# Nanobody against a Bacillales tRNA methyltransferase: design notes

The target is a tRNA methyltransferase from Bacillales, an enzyme that adds methyl groups to transfer RNA; the chain used here may be only one of its domains. The binder is a nanobody. Residue numbers simply count along each chain shown, so they do not follow antibody numbering schemes.

Target sequence: MKIFENIINHKINTITTDELLKYAKQFHIKITRQQAHDIANYLHGSNINIFDHSGRKTVIKEIAKIAGPETAKELNKLFVQFTK

Starting design: QVKLEESGGGSVQTGGSLRLTCAASGRTFSIDTFGWFRQAPGKEREFVSGILIRIDILGYADSVKGRFTISRDNAKNTVDLQMNSLKPEDTAIYYCAAELTLSAKVSEEHFSYWGQGTQVTVSS

In silico complex, binder last:
């Protein structure tokens, strides 16, 4: 049963700048408002499935371009935790 | 250690409502996931609803979506399941479950802590 997976994917694919900043603070991931805006724009309408390895890898690569490798590494830890 | 105790079960007629409460005690600050499960006679225990606390995501099994609402009171360390428009097929023992990690999975083996269950009976 993949009830939470569908909800999480939908939230990621529709996430707003303010929501992204809220979750970043909650998970202690540093991003600026401009970085959050750029990440949200990248994710919007992307139909990404973070529970698929290649989809997750693509997202993390793009986030590293926007917010740097350290932020991308921290986000990847969270995504991997969800798949366990 | 976390302890869970369900309350609010009982008997109602079809179309009625019940509110279940799961009270958590012990190391409650460590709980990351709450789930409600149910087991009808002769059937396997199935997921009903759950909360991923840190990301504030609520999930429902298709059979209860639109009729049941899960909510949490962090100050009281309780999780409620409001059950509306109850049907005879909702008759079961309802269990509260908790886990100390986030997971998108809803299987019972993911949850380490369980209450003793509360009976819900819905008559025709």

The starting design sits on a largely greasy surface built from target helices, with I3, F4, I7, I8, F27 and F82 at its core and lysines around it. From the binder's framework, F47 packs on target I3 and F4. In CDR2, L52 covers target F4, I55 lies against target I8, F27 and F82, and I57 fills in over target F4, I7 and I8. R54 packs on target F27, while its backbone hydrogen-bonds to target Q26. In CDR3, L102 meets target F27 and F82, A104 packs on target F51 and shares a backbone-to-backbone hydrogen bond with target F82, K105 lies along target K84, and V106 rests on target M1 and F4. The S103 side chain hydrogen-bonds to the backbone of target K84.

Every structure and outcome below is a model's prediction; none has been checked by experiment.

## 1. R54D/L102Y

This mutant changes one residue in each of two loops. In CDR2, R54 packs on target F27 and its backbone bonds to target Q26; in CDR3, L102 packs on target F27 and F82.

Relative to the current lead, predicted binding deteriorates, so the starting design remains the lead. The model cannot place the mutant reliably, which leaves no new contacts to read. One possible reason is that aspartate is shorter than arginine and puts a negative charge beside greasy F27, but the two edits are not separated.

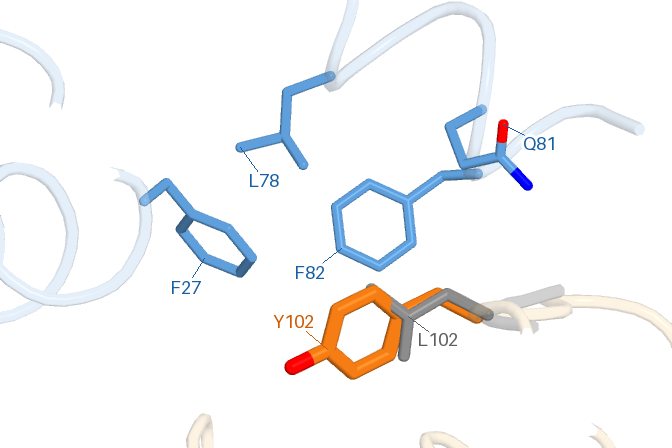
Close-up of L102Y with target F27, L78, Q81 and F82; the old side chain is gray, the new one orange and the target's residues blue. The close-ups each come from a single predicted structure, whose polar contacts are dashed; the discussion ignores those that don't recur across predictions.

## 2. D56E/F111Y

D56 in CDR2 and F111 in CDR3 both lack a steady contact with the target. The first edit lengthens an acid by one carbon; the second adds a hydroxyl to an aromatic ring.

With D56E/F111Y in place, predicted binding rises, and both edits are carried forward. E56 now forms a salt bridge with target K22 and a hydrogen bond to target Y23, while Y111 only grazes target F4. Elsewhere, V106 gains target I3 and S103 loses its bond to the K84 backbone. The new charge pairing is the likeliest source of the gain, though F111Y cannot be ruled out as a contributor.

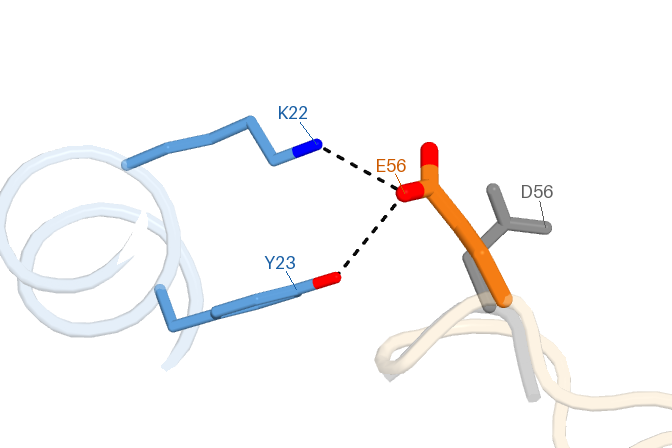
Close-up of D56E with target K22 and Y23.

## 3. I57N/S103P

I57, in CDR2, packs on target F4, I7, I8 and K11. S103, in CDR3, makes only light contact with target F4 and K84 in the current lead.

In comparison to the current lead, the mutant carrying I57N/S103P shows a large predicted loss of affinity for the target. The lead stands. No trustworthy pose emerges, so the new contacts are unknown. Asparagine is polar where isoleucine is greasy, which probably suits the F4, I7 and I8 patch poorly; proline's share is unresolved.

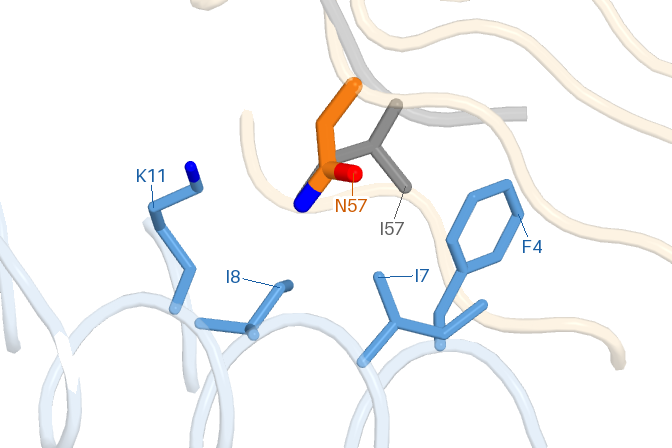
Close-up of I57N with target F4, I7, I8 and K11.

## 4. T33N/E99D

T33 lies in CDR1 and E99 in CDR3. Neither has a steady contact with the target. Both edits are modest: one polar residue for another, and one acid for a shorter one.

Following T33N/E99D, the binder–target complex shows improved predicted binding, and the lead now includes both edits. N33 and D99 still do not touch the target steadily. The S103 side chain regains its hydrogen bond to the K84 backbone, while V106 gives up target I3. These small shifts do not clearly explain the gain.

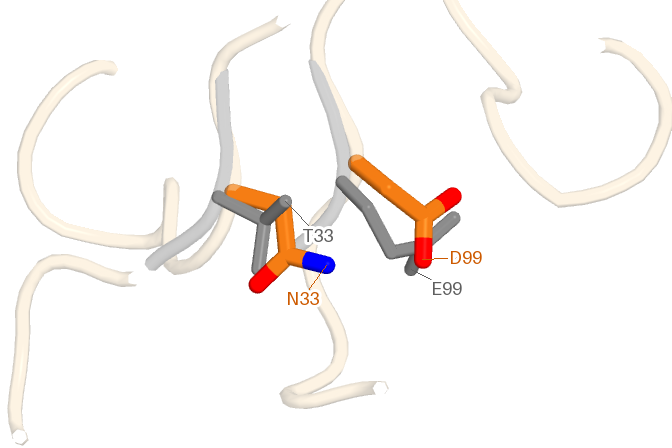
Close-up of T33N and E99D, with no target residue near enough to be drawn.

## 5. L52F/V106F

Both edits swap an aliphatic side chain for a larger aromatic one. L52, in CDR2, packs on target F4; V106, in CDR3, packs on target M1 and F4.

Relative to the current lead, binding is predicted to deteriorate sharply, and the lead is kept. The mutant's interface is not modelled with confidence. Two bulky rings may be too much for the space around F4, but the pair cannot show which one matters more.

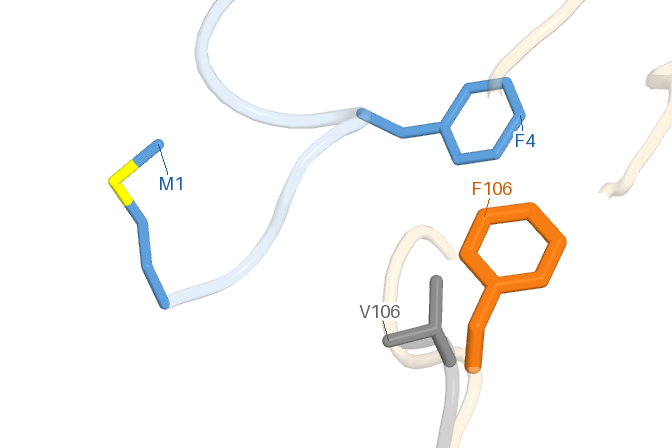
Close-up of V106F with target M1 and F4.

## 6. V106K/Y111L

V106 again packs on target M1 and F4, and Y111 brushes target F4. Here the first becomes a charged lysine and the second an aliphatic leucine.

With V106K/Y111L in place, predicted binding falls steeply; the lead does not change. The model offers no dependable pose. A positive charge is a plausible misfit against greasy M1 and F4, with the effect of Y111L left open.

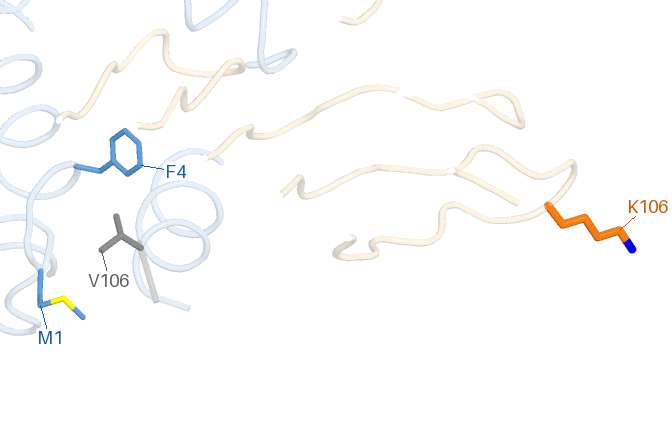
Close-up of V106K with target M1 and F4, the mutant laid onto the earlier design's pose.

## 7. R54M/I57L

Both edits fall in CDR2. R54 packs on target F27, and I57 covers target F4, I7, I8 and K11. Methionine removes the arginine's charge, while leucine keeps the size and greasiness of isoleucine but changes its shape.

In comparison to the current lead, the mutant carrying R54M/I57L shows a large predicted loss of affinity for the target, so neither edit is kept. Yet M54 packs on target Q26 and F27, with a backbone hydrogen bond to Q26, and T101 gains target Q81. L57 keeps F4, I7 and I8 but loses K11. That one lost contact hardly accounts for so large a drop.

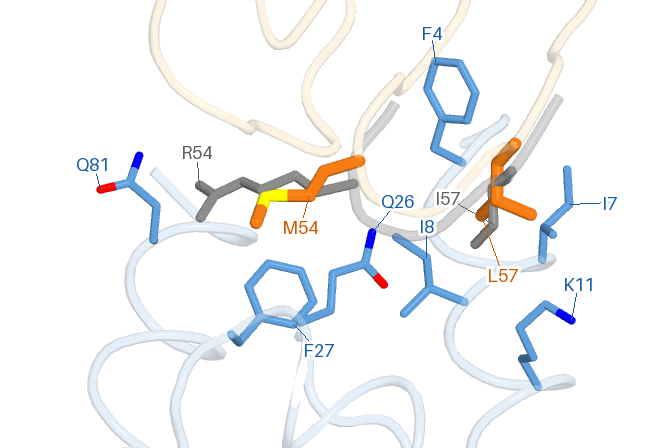
Close-up of I57L and R54M with target F4, I7, I8, K11, Q26, F27 and Q81.

## 8. I57W/K105Q

I57 keeps its packing on target F4, I7, I8 and K11. In this lead K105, in CDR3, forms a salt bridge with target E5 and packs on target K84. The edits bring in a much larger aromatic group and a neutral side chain.

Following I57W/K105Q, the binder–target complex shows severely impaired binding, as predicted. The lead carries on as before. The mutant's contacts cannot be assigned with confidence. Glutamine has no charge with which to keep the E5 salt bridge, and tryptophan may be too large for its site; either could contribute.

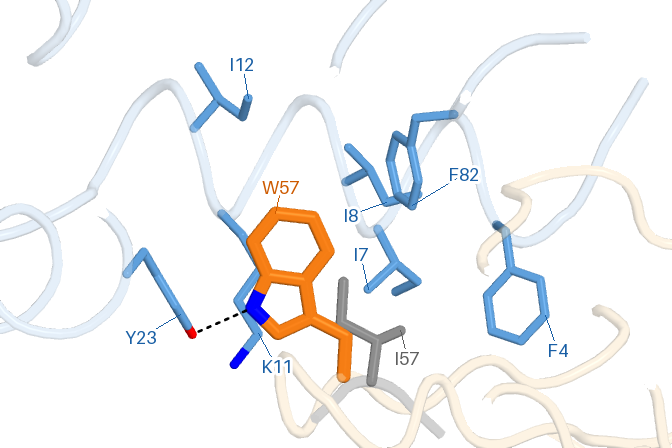
Close-up of I57W with target F4, I7, I8, K11, I12, Y23 and F82.

## 9. L58M/S103I

L58, in CDR2, only skims target F4 and I7. The S103 side chain hydrogen-bonds to the backbone of target K84. Methionine and isoleucine take their places.

Relative to the current lead, predicted binding deteriorates, and the lead is unchanged. M58 skims the same two residues. I103 lightly touches target Q81, F82 and K84, and V106 regains target I3. Isoleucine's side chain cannot hydrogen-bond, so the lost link to K84 is a reasonable suspect.

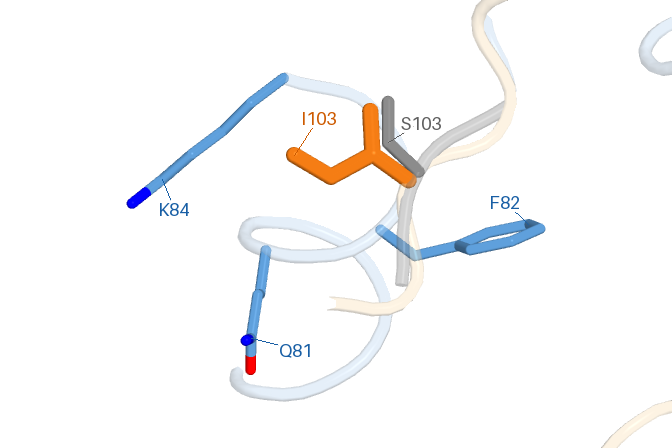
Close-up of S103I with target Q81, F82 and K84.

## 10. G50N/L52I

G50 and L52 are close neighbors in CDR2, and both meet target F4: G50 lightly, L52 by packing. The edits give G50 a polar side chain and L52 a branched one of the same size.

With G50N/L52I in place, predicted binding drops a long way, leaving the lead as it is. There is no reliable model of the new interface. Adding a side chain at glycine may crowd the area near F4, but L52I could matter as well.

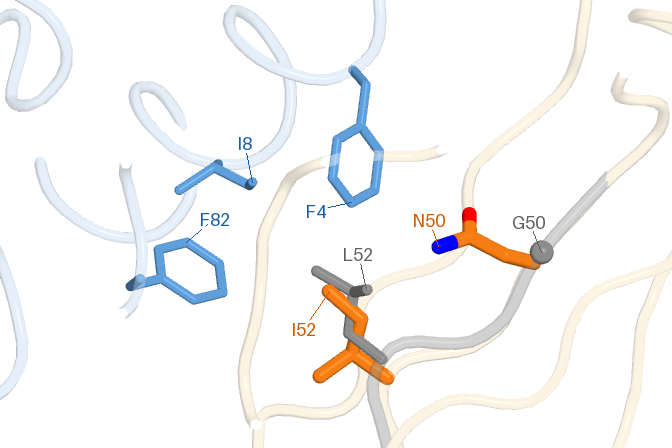
Close-up of L52I and G50N with target F4, I8 and F82.

## 11. I55T/Y111W

I55, in CDR2, packs on target I8, Y23, F27 and F82, and its backbone hydrogen-bonds to target Y23. Y111 still only brushes target F4. The mutant carries a smaller, more polar threonine and a larger aromatic tryptophan.

In comparison to the current lead, this mutant shows a large predicted loss of affinity for the target, and the lead holds. T55 keeps the backbone bond but packs only on F27. W111 has no steady contact, although L102 picks up target L78. The likely cost is the greasy packing lost at position 55.

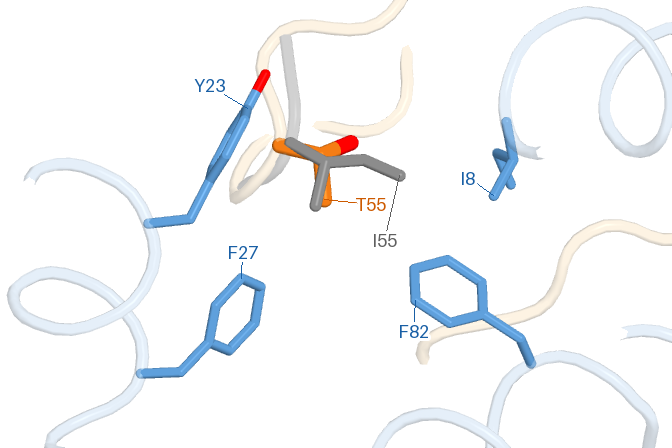
Close-up of I55T with target I8, Y23, F27 and F82.

## 12. I57G/S107A

I57 packs on target F4, I7, I8 and K11, whereas S107, in CDR3, has no steady target contact. Glycine strips away the whole side chain at 57, and alanine removes a hydroxyl at 107.

Following I57G/S107A, the binder–target complex shows strongly impaired predicted binding, and the lead remains in place. G57 merely grazes F4, I7 and K11, and A107 touches nothing steadily. L52 gains target I8 and A104 gains target F4, apparently without making up the difference. The missing greasy side chain at 57 is the probable cause.

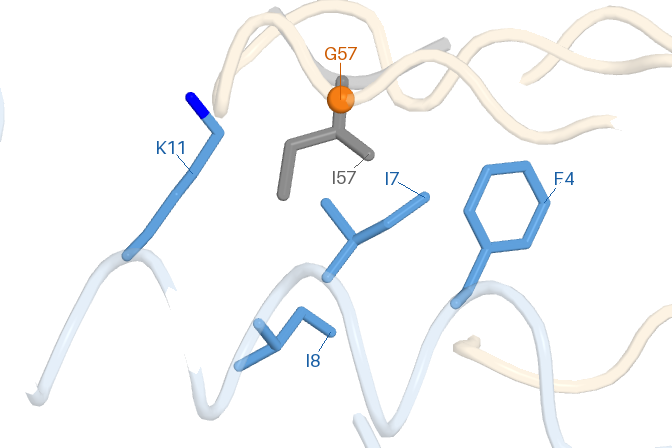
Close-up of I57G with target F4, I7, I8 and K11.

## 13. I51V/S103I

I51, in CDR2, lightly touches target F4, and valine trims it by one carbon. S103, bonded through its side chain to the backbone of target K84, becomes isoleucine.

Relative to the current lead, predicted binding deteriorates, and neither edit is adopted. V51 keeps its light touch on F4. I103 makes only slight contact with target Q81 and F82, while V106 gains I3. As in trial 9, a side chain unable to hydrogen-bond replaces one that does, which may explain the loss.

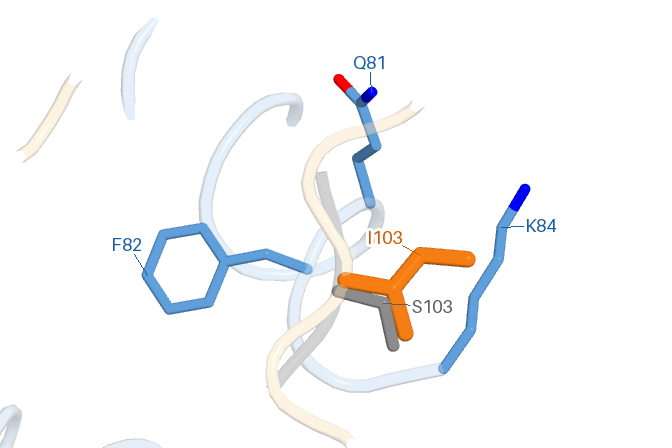
Close-up of S103I with target Q81, F82 and K84.

## 14. R54W/A104K

R54 packs on target F27. A104, in CDR3, packs on target F51 and shares a backbone-to-backbone hydrogen bond with target F82. Both edits add bulk, and A104K also adds a positive charge.

With R54W/A104K in place, predicted binding falls heavily, so the lead goes forward unaltered. No confident set of contacts is available. Lysine is probably too large and too charged for the small site beside F51, though tryptophan may share the blame.

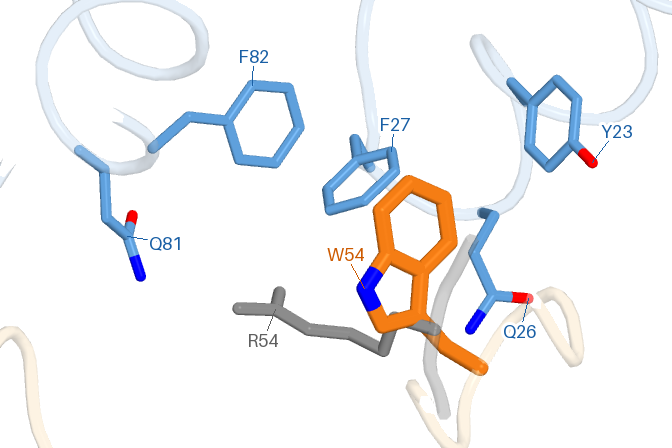
Close-up of R54W with target Y23, Q26, F27, Q81 and F82, the mutant laid onto the earlier design's pose.

## 15. D32G/L52M

D32, in CDR1, has no steady target contact, and glycine removes its charged side chain. L52 packs on target F4 and becomes methionine, which is longer, unbranched and still greasy.

In comparison to the current lead, the mutant carrying D32G/L52M shows a predicted gain in affinity for the target; both edits join the lead. G32 remains without contact, while M52 packs on target I8 and F82 as well as F4. The wider greasy contact plausibly helps, though any effect of D32G is not isolated.

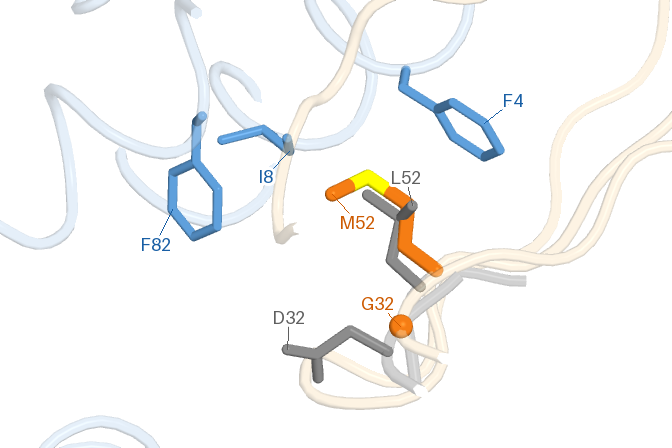
Close-up of L52M and D32G with target F4, I8 and F82.

## 16. R54K/S103G

R54 packs on target F27 and its backbone bonds to target Q26; the S103 side chain bonds to the K84 backbone. Lysine preserves the positive charge at 54, while glycine leaves no side chain at 103.

Following R54K/S103G, the binder–target complex shows impaired predicted binding, and the lead is retained. K54 reproduces both contacts of R54. G103 only grazes target Q81, F82 and K84, while E56 loses its hydrogen bond to target Y23 and I57 loses K11. The missing side-chain bond at 103 is one likely factor.

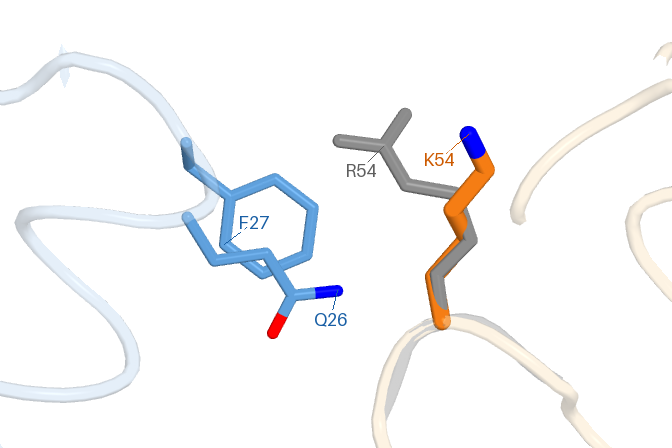
Close-up of R54K with target Q26 and F27.

## 17. R54A/I55V

R54 makes the same contacts as in the previous trial. I55 packs on target I8, F27 and F82, with a backbone hydrogen bond to target Y23. Both edits shorten side chains, the first by far the more.

Relative to the current lead, binding is predicted to deteriorate, and the lead does not move. A54 still packs on F27 and keeps the backbone bond to Q26. V55 keeps its backbone bond and its packing on F27 and F82 but loses I8. Reduced greasy contact is a fair explanation, with the two edits' shares unknown.

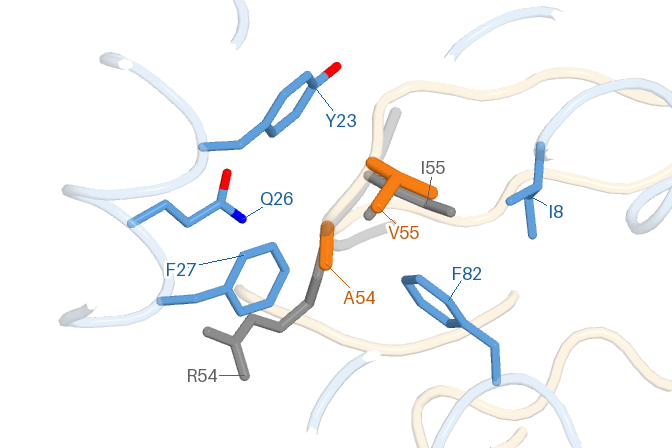
Close-up of I55V and R54A with target I8, Y23, Q26, F27 and F82.

## The final design

The best design overall is the mutant from trial 15, which combines D32G, T33N, L52M, D56E, E99D and F111Y. It is predicted to bind far better than the starting design, and its interface is modelled with confidence.

Final design: QVKLEESGGGSVQTGGSLRLTCAASGRTFSIGNFGWFRQAPGKEREFVSGIMIRIEILGYADSVKGRFTISRDNAKNTVDLQMNSLKPEDTAIYYCAADLTLSAKVSEEHYSYWGQGTQVTVSS

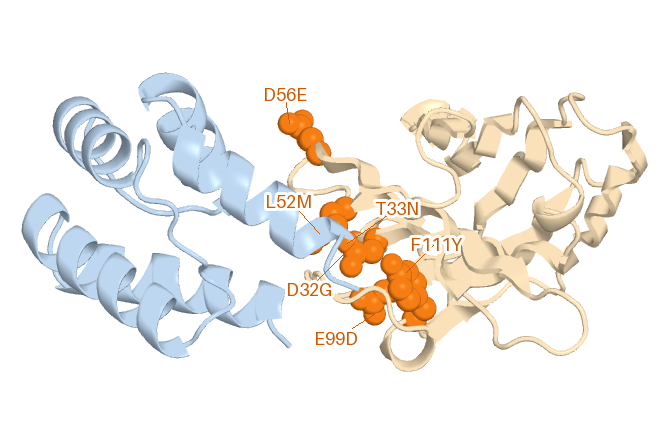
The whole final complex, with the target pale blue, the binder pale orange and the side chains that differ from the start shown as orange spheres.

## What this target wants from a binder

The predictions favor a greasy CDR2 surface against target F4, I7, I8, F27 and F82. Position 57 gives the most consistent signal: asparagine, leucine, tryptophan and glycine all come with large losses, so isoleucine is the one to keep, even if the leucine result is hard to explain. At 55, isoleucine is also favored over threonine and valine. At 52, methionine appears in a winning pair, while phenylalanine and isoleucine appear in losing ones.

At the edge of the site, a glutamate at 56 is favored for its reach to target K22 and Y23. R54 is best left alone: aspartate, methionine, tryptophan, lysine and alanine all sit in losing pairs, although several keep its contacts.

In CDR3, the predictions favor a small alanine at 104, valine at 106 rather than phenylalanine or lysine, and serine at 103, where proline, isoleucine and glycine all accompany losses. The S103 bond to K84 is helpful rather than essential, since one improved lead lacks it. Keeping K105 also looks prudent, on the evidence of a single pair.

The things to avoid are polar or charged groups against the greasy patch, oversized side chains near F4, and cuts that empty it. Because every trial pairs two edits, these remain leanings, and single edits would be needed to confirm each one.